User: The target is a TIGR02301 family protein from Devosia.

Target sequence: MDAMARLFKAMIVMLTLGLSASPAMAIDPLYQREMERLAEIMGSLYFLQPLCKAGNTDWRAQMSDLISLDEPDEDRRQRLAGAFNGGYTAYARFHRACTPAAHEALTRLLAEAERTARDIHTRFAE

Starting antibody Fv, numbered sequentially along each chain: VH: QVQLKQSGPGLVQPGGSLSITCTVSGFSLDFYHFHWVRQSPGKGLEWLGVIQPNREITYNTPFTSRLSINKDNSKSQVFFKMNSLQSNDTAIYYCARVPNILDENLQYWGQGTLVTVSA VL: DIQMTQSPVILSVSPGERVSFSCRASQSITYNLHWYQQRTNGSPRLLIKYASTLQSGIPSRFSGSGSGTDFTLSINSVESEDIADYYCQQYLGDTMTFGAGTKLELK

In silico complex, binder last:
Amino acid sequence: MDAMARLFKAMIVMLTLGLSASPAMAIDPLYQREMERLAEIMGSLYFLQPLCKAGNTDWRAQMSDLISLDEPDEDRRQRLAGAFNGGYTAYARFHRACTPAAHEALTRLLAEAERTARDIHTRFAE
Amino acid sequence: QVQLKQSGPGLVQPGGSLSITCTVSGFSLDFYHFHWVRQSPGKGLEWLGVIQPNREITYNTPFTSRLSINKDNSKSQVFFKMNSLQSNDTAIYYCARVPNILDENLQYWGQGTLVTVSA
Amino acid sequence: DIQMTQSPVILSVSPGERVSFSCRASQSITYNLHWYQQRTNGSPRLLIKYASTLQSGIPSRFSGSGSGTDFTLSINSVESEDIADYYCQQYLGDTMTFGAGTKLELK
């Protein structure tokens, strides 16, 4: 058996293994981590924004709309919902008033939310 | 264990007021939405409103002028008050809670409070 | 508001039969549709959330399907304890709305 035939056979096997090895299982979208972080930020803003009287954006409704458009399976939905809850409770447990620290967190989180949303849109949109 | 226990049934004269207390156990009011829903033969299940963890309230539009929802976190109680009741307000009134802040399904329900408006 | 239309009004079946309940939304709600069971003198009980996810503790003979505007609840082998009213619900819009219900009864 000549070396060229073995090389083609090995190359065909590698190509078929690559295609066959493509996961048939449910895999997170490439943006899942960014979406979880965005959910967490929106949960924190849901607490901090009314605390600091810094606008009237409905962050819960915005996140619910994003999840509906994403149409996640139940596992992904639970992780997104859990991230939102975690972001809310991270501030709600310890903050009773809009201190300077709370206001700084609000400002930083608004900026990060914009960056994260833009990253999802530009890197993973279509 | 999550439990929602409502105050008992009421008989209300036309034009009167209704007050229901939903006492909760097994969780903190600080972290969950509470909904009020009623059920009548004429209109079936009808959403009345919601109070958010941060005390923001949304009423279903037909009830905005006569409905008041509030809560007392220290007593683990959610309050429902409706004024100017008429015969078509006869219904079973429920308090209900979502599983998480983002959820829109009503996993936990009180036992219901029968309210009769007698002519 | 998003109207929820359930059909039929009444289902009469023998034990062991498969039944299906229909719910239609007046506009797309994607997968944001939830199903409830209510037995006589009981509070509503969540069966299916988000169109197809079975709530913990609900028997596997219950299933849900659909998306957009057309949704189905199914019981693959009806048992006597399934005699109840069944409701669908959405809250994707500004107002939470329920279907008028379908009564399941045994012949």

Every structure here is modelled, so each effect on binding is a prediction rather than a measurement.

What does heavy P53A do?

Advisor: Predicted affinity rises with heavy P53A. The proline in CDR-H2 rests against target Y88. Alanine keeps that contact and adds a backbone hydrogen bond to Y88, plausibly because it has the backbone NH that proline lacks. The backbone of heavy D30 also gains a bond to Y88, while light K49 loses its salt bridge with target E74. The change is carried forward.

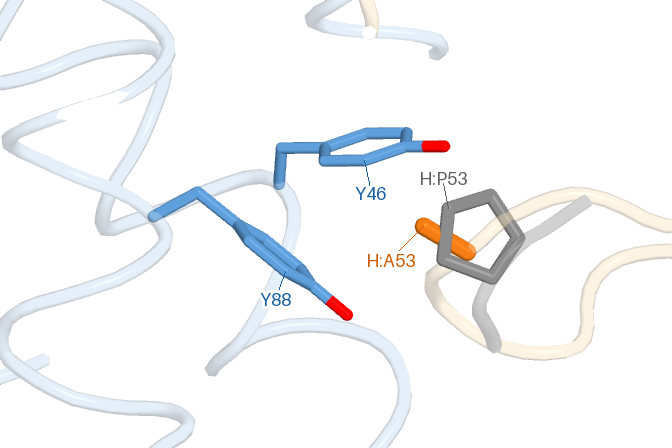
Heavy P53A beside target Y46 and Y88, with the old side chain gray, the new one orange and target residues blue. In every panel, a dashed line is a polar contact in that particular model; only those that persist from model to model count as bonds in the text.

User: What about adding heavy H33N?

Advisor: Heavy H33N is expected to help, giving a new best design so far. The CDR-H1 histidine lies against target R60 and hydrogen bonds to it, whereas asparagine only grazes target Y46 and R60. Heavy N100 gains contact with target N85, but the contacts do not clearly explain why giving up a bond helps.

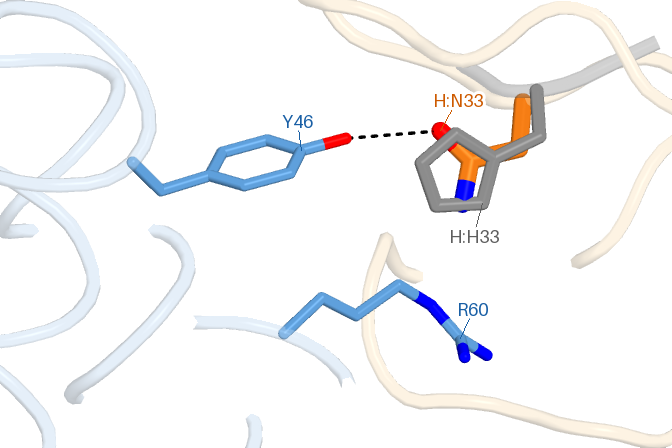
Heavy H33N with target Y46 and R60.

User: How does light Y31E fare?

Advisor: Light Y31E leaves predicted affinity about the same and is not kept. The CDR-L1 tyrosine touches target E71, P72 and R77. Glutamate forms a salt bridge with R77 but sits near the similarly charged E71, and heavy D103 loses its own bridge to R77. The gains and losses may cancel.

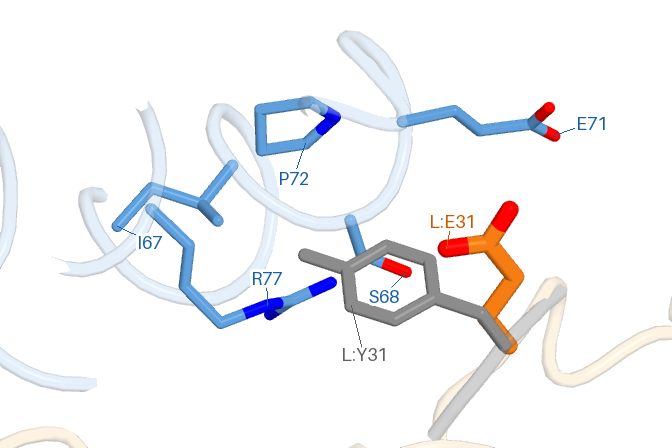
Light Y31E among target I67, S68, E71, P72 and R77.

User: And heavy D30R?

Advisor: Predicted affinity falls with heavy D30R, so aspartate stays. This CDR-H1 position keeps its backbone hydrogen bond to target Y88, but arginine brings a positive charge close to target R96. Repulsion between them is the likely cost.

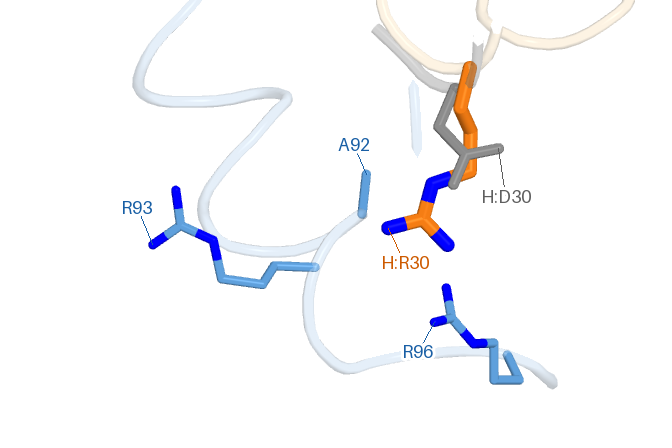
Heavy D30R near target A92, R93 and R96.

User: What happens with light T53S?

Advisor: Light T53S is expected to make little difference. Threonine in CDR-L2 leans on target E74, and serine, a methyl group smaller, hardly reaches it. That contact seems to contribute little. The best design so far stands.

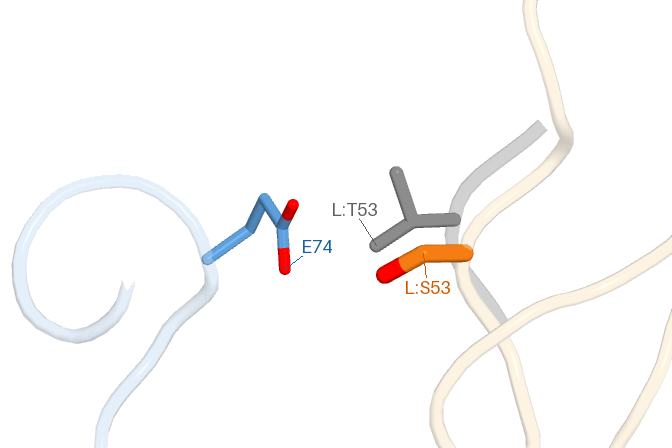
Light T53S next to target E74.

User: What is the prediction for heavy N54V?

Advisor: Predicted affinity holds roughly steady, and heavy N54V is not adopted. The CDR-H2 asparagine hydrogen bonds to the backbone of target Y46 and touches Y46 and P50. Valine gives up the bond but contacts both residues and target Y88. Heavy A53 loses its backbone bond to Y88, and heavy Q52 and N100 lose packing against target Y46 and N85, respectively. The new nonpolar contact may offset these losses.

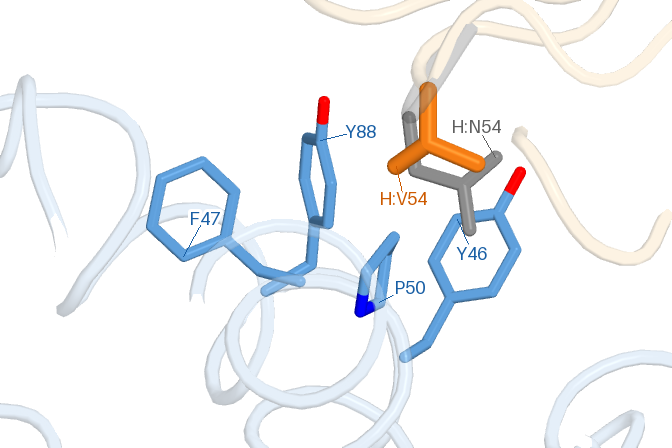
Heavy N54V with target Y46, F47, P50 and Y88.

User: How about heavy A53D?

Advisor: Heavy A53D is predicted to destabilize the complex greatly, so alanine remains. Aspartate hydrogen bonds to target Y88, but alanine's backbone bond and snug fit against that residue disappear. Heavy Q52 and N54 also lose packing against target Y46, and N54 loses its bond to the Y46 backbone. A charged group probably fits poorly by these aromatic rings and disturbs the loop.

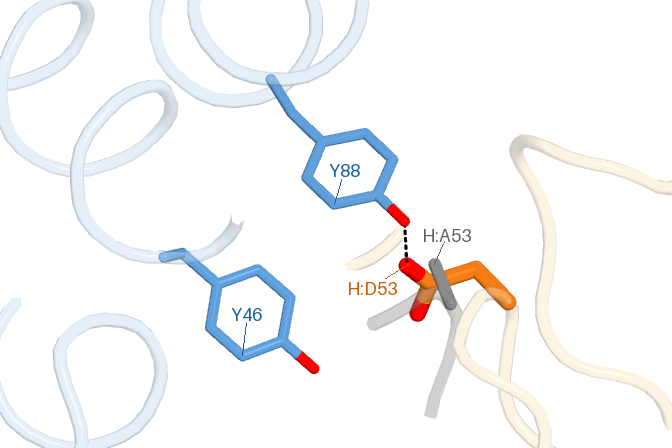
Heavy A53D beside target Y46 and Y88.

User: What does heavy F31N do?

Advisor: Heavy F31N has little effect on predicted affinity and is set aside. The CDR-H1 phenylalanine lies against target Y88 and T89, which asparagine only brushes. Meanwhile, light K49 regains its salt bridge with target E74. Either that compensates or the ring contributes little.

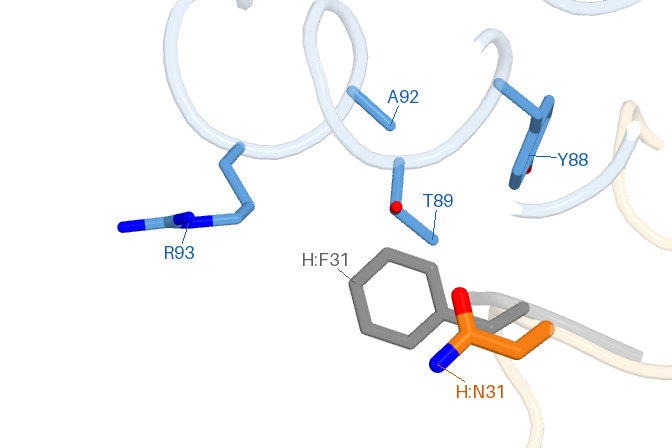
Heavy F31N with target Y88, T89, A92 and R93.

User: Suppose a candidate combines heavy L102F, light T30N and light Y31I.

Advisor: Predicted affinity decreases sharply, and none of these changes is kept. In CDR-H3, heavy L102 nestles among target R60, M63, A81 and F84. Phenylalanine retains the backbone bond to R60 but trades packing against R60 and F84 for target S64 and I67.

In CDR-L1, light T30 bonds to target S68 and touches E71, while asparagine bonds only to the S68 backbone. Isoleucine at light 31 holds none of the tyrosine's contacts. Light N32 also loses its bond to S68, and heavy N100 and I101 lose packing against target N85 and R60, respectively. The larger ring may fit the leucine's site poorly, but no change can be blamed alone.

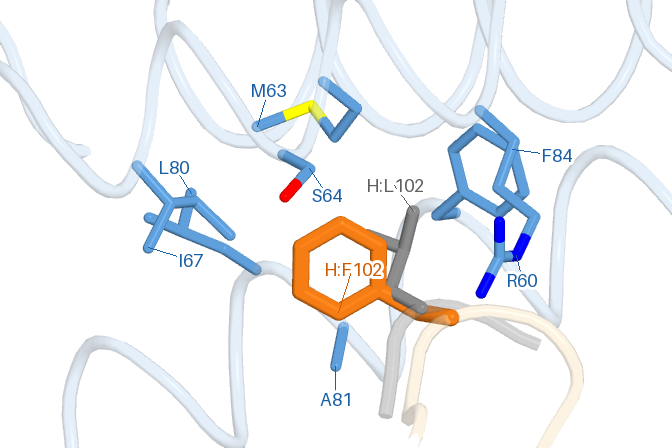
Heavy L102F among target R60, M63, S64, I67, L80, A81 and F84.

User: What about heavy D30Y, heavy L102D and light T30I together?

Advisor: This candidate is expected to hurt badly and is dropped. It has no reliably modelled placement on the target, so its new contacts are unknown. Aspartate would put a charge in the largely nonpolar site of heavy L102, and isoleucine lacks the hydroxyl with which light T30 can bond to target S68. Both are plausible causes, though neither is isolated.

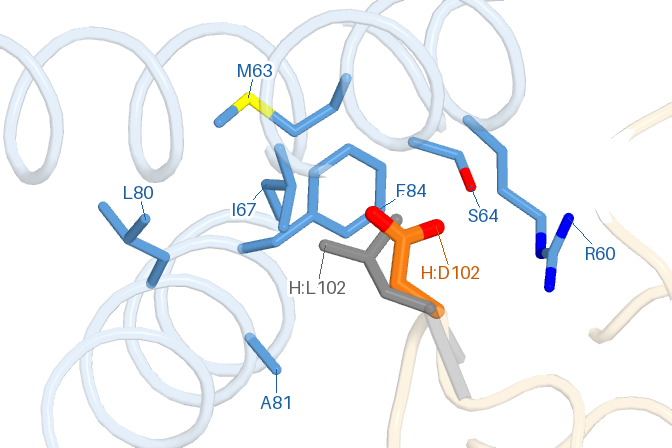
Heavy L102D laid onto the earlier design's pose, with target R60, M63, S64, I67, L80, A81 and F84.

User: And heavy D30R with heavy N33Y and light T53D?

Advisor: Predicted affinity falls steeply, leaving the best design so far in place. The modelled arrangement is too uncertain to read contacts from. Heavy D30R is already unfavorable alone, tyrosine at heavy 33 might crowd target Y46 and R60, and aspartate at light 53 might repel target E74. Their shares of the loss cannot be separated.

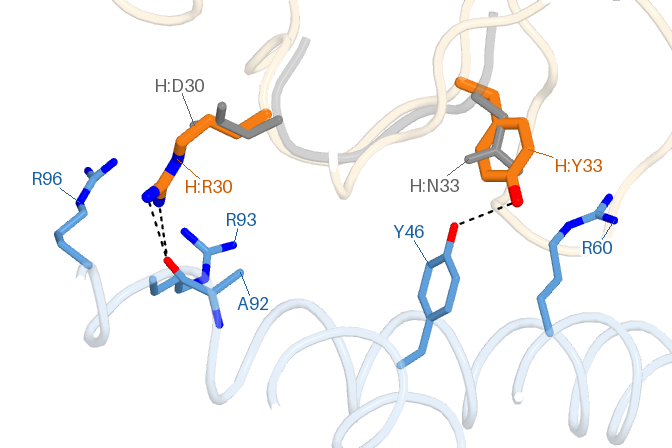
Heavy D30R and N33Y with target Y46, R60, A92, R93 and R96.

User: How does light T53I compare?

Advisor: Light T53I is expected to be about neutral, so threonine stays. Isoleucine touches target E74 as threonine does, while heavy N100 loses packing against target N85. Taken with the serine candidate, this suggests that the position accepts uncharged side chains of somewhat different sizes.

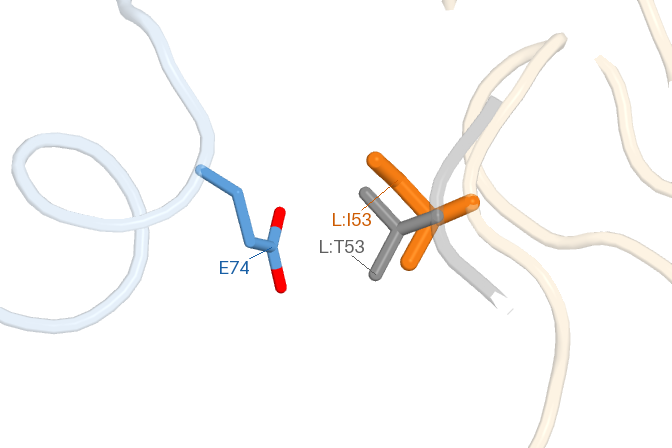
Light T53I beside target E74.

User: What comes of light L92I?

Advisor: Predicted affinity hardly moves with light L92I, which is not retained. The CDR-L3 leucine only skims target S68, and isoleucine makes no consistent contact, so there is probably little to lose here.

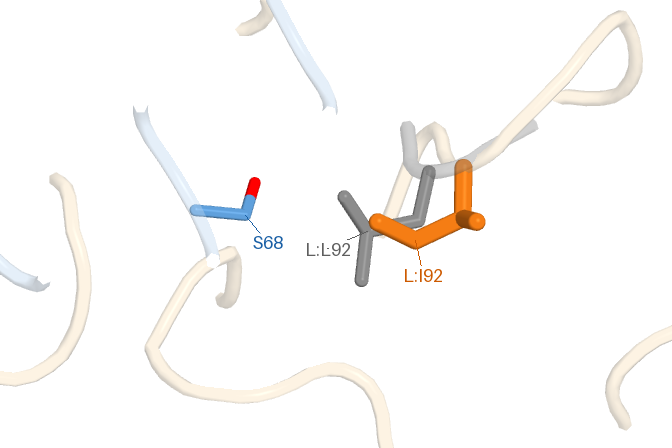
Light L92I near target S68.

User: What about heavy D30M?

Advisor: Heavy D30M is predicted to leave the complex about as stable, and aspartate is kept. Methionine preserves the backbone bond to target Y88 and reaches target A92. Heavy N54 gains hydrogen bonds to target Y46 and Y88, and light K49 pairs with target E74. Why these additions bring no clear benefit is not evident. The tolerance of methionine does suggest that arginine's problem is its charge more than its length.

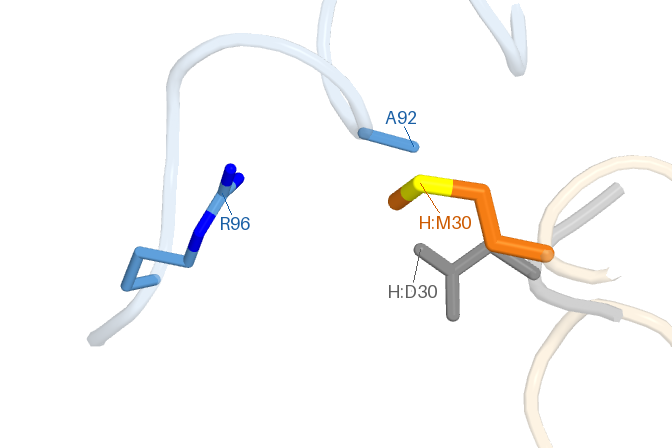
Heavy D30M with target A92 and R96.

User: How does a candidate with heavy N54G, heavy N100R and light T53E do?

Advisor: These changes are expected to reduce affinity greatly and are discarded. No dependable bound structure emerges, so any explanation is tentative. Glycine removes the side chain that meets target Y46 and P50, arginine replaces the CDR-H3 asparagine that hydrogen bonds to target N85, and glutamate could place a negative charge by target E74. Any of them may contribute.

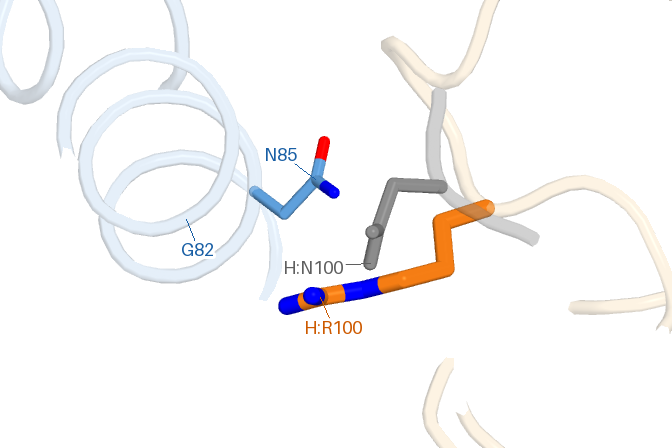
Heavy N100R near target G82 and N85.

User: What about heavy Q52E, heavy E56K and light Y31F?

Advisor: Predicted affinity increases, and all three changes enter the best design so far. In CDR-H2, heavy E56 sits near the likewise negative target D58, and lysine turns that pairing into a salt bridge. Glutamate at heavy 52 keeps glutamine's hydrogen bond to target Y46, though not its packing, and heavy N54 gains a bond to Y46.

Phenylalanine at light 31 stays against target E71 and P72, leaves R77 and picks up I67 and S68. The charge reversal is an appealing explanation, but none of these changes is assessed alone.

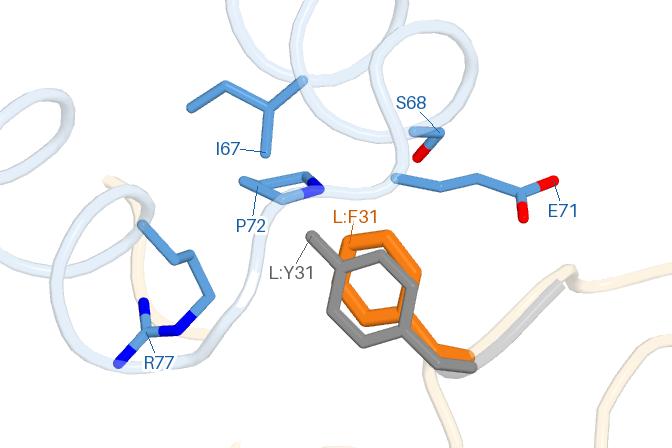
Light Y31F among target I67, S68, E71, P72 and R77.

User: What does heavy E52V do on that background?

Advisor: Heavy E52V is predicted to destabilize the complex severely, so glutamate stays. Valine cannot make the side-chain hydrogen bond to target Y46 and scarcely reaches it. Heavy D30 also loses its backbone bond to target Y88, although heavy I101 gains contact with target N85. Since glutamine and glutamate both bond to Y46, the position probably needs a polar group with enough reach.

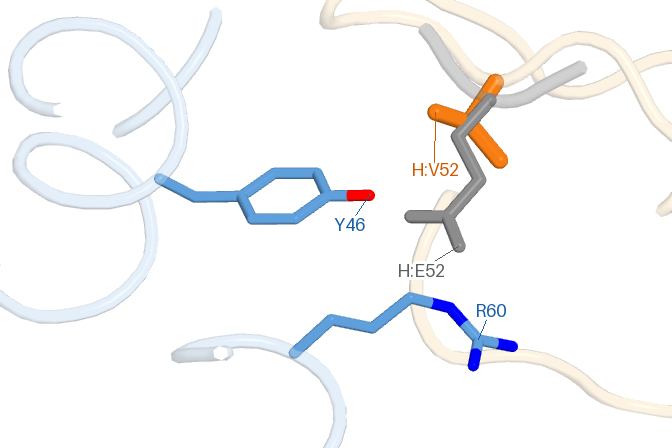
Heavy E52V beside target Y46 and R60.

User: Which design is best overall?

Advisor: It is the candidate carrying heavy H33N, Q52E, P53A and E56K with light Y31F. Its predicted affinity is far above that of the starting design, and its interface is modelled with confidence.

Final sequence: VH: QVQLKQSGPGLVQPGGSLSITCTVSGFSLDFYNFHWVRQSPGKGLEWLGVIEANRKITYNTPFTSRLSINKDNSKSQVFFKMNSLQSNDTAIYYCARVPNILDENLQYWGQGTLVTVSA VL: DIQMTQSPVILSVSPGERVSFSCRASQSITFNLHWYQQRTNGSPRLLIKYASTLQSGIPSRFSGSGSGTDFTLSINSVESEDIADYYCQQYLGDTMTFGAGTKLELK

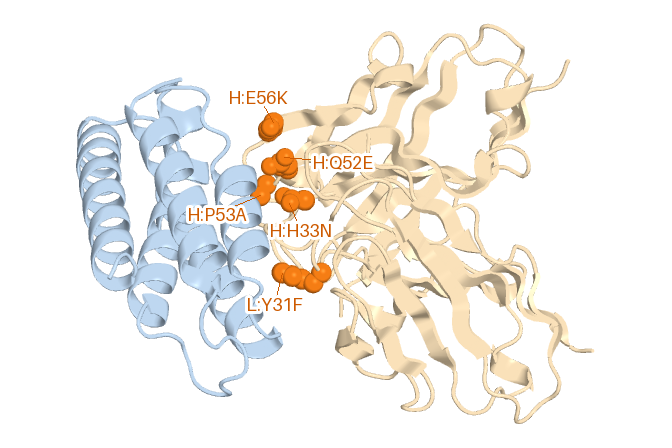
The whole final complex, with the target pale blue, the binder pale orange and side chains that differ from the start as orange spheres.

User: What does this target want from a binder?

Advisor: The predictions favor a nonpolar CDR-H3 center, with heavy I101 against target Y46, R60, F84 and Y88, and heavy L102 against target R60, M63, A81 and F84. The loop's backbone hydrogen bonds to R60, and acidic heavy D103 pairs with target R77.

Around that center, they favor a small alanine at heavy 53 beside target Y88, a long hydrogen-bonding side chain at heavy 52 for target Y46, and asparagine over histidine at heavy 33. Lysine at heavy 56 facing target D58 and phenylalanine at light 31 by target I67 and P72 are supported only as part of a combination. Heavy 31 and 54 and light 53 and 92 tolerate the single changes tried.

The predictions argue against a positive charge at heavy 30, aspartate at heavy 53 and valine at heavy 52. Bulky or charged replacements for heavy L102 also look risky, though that evidence comes only from combined changes.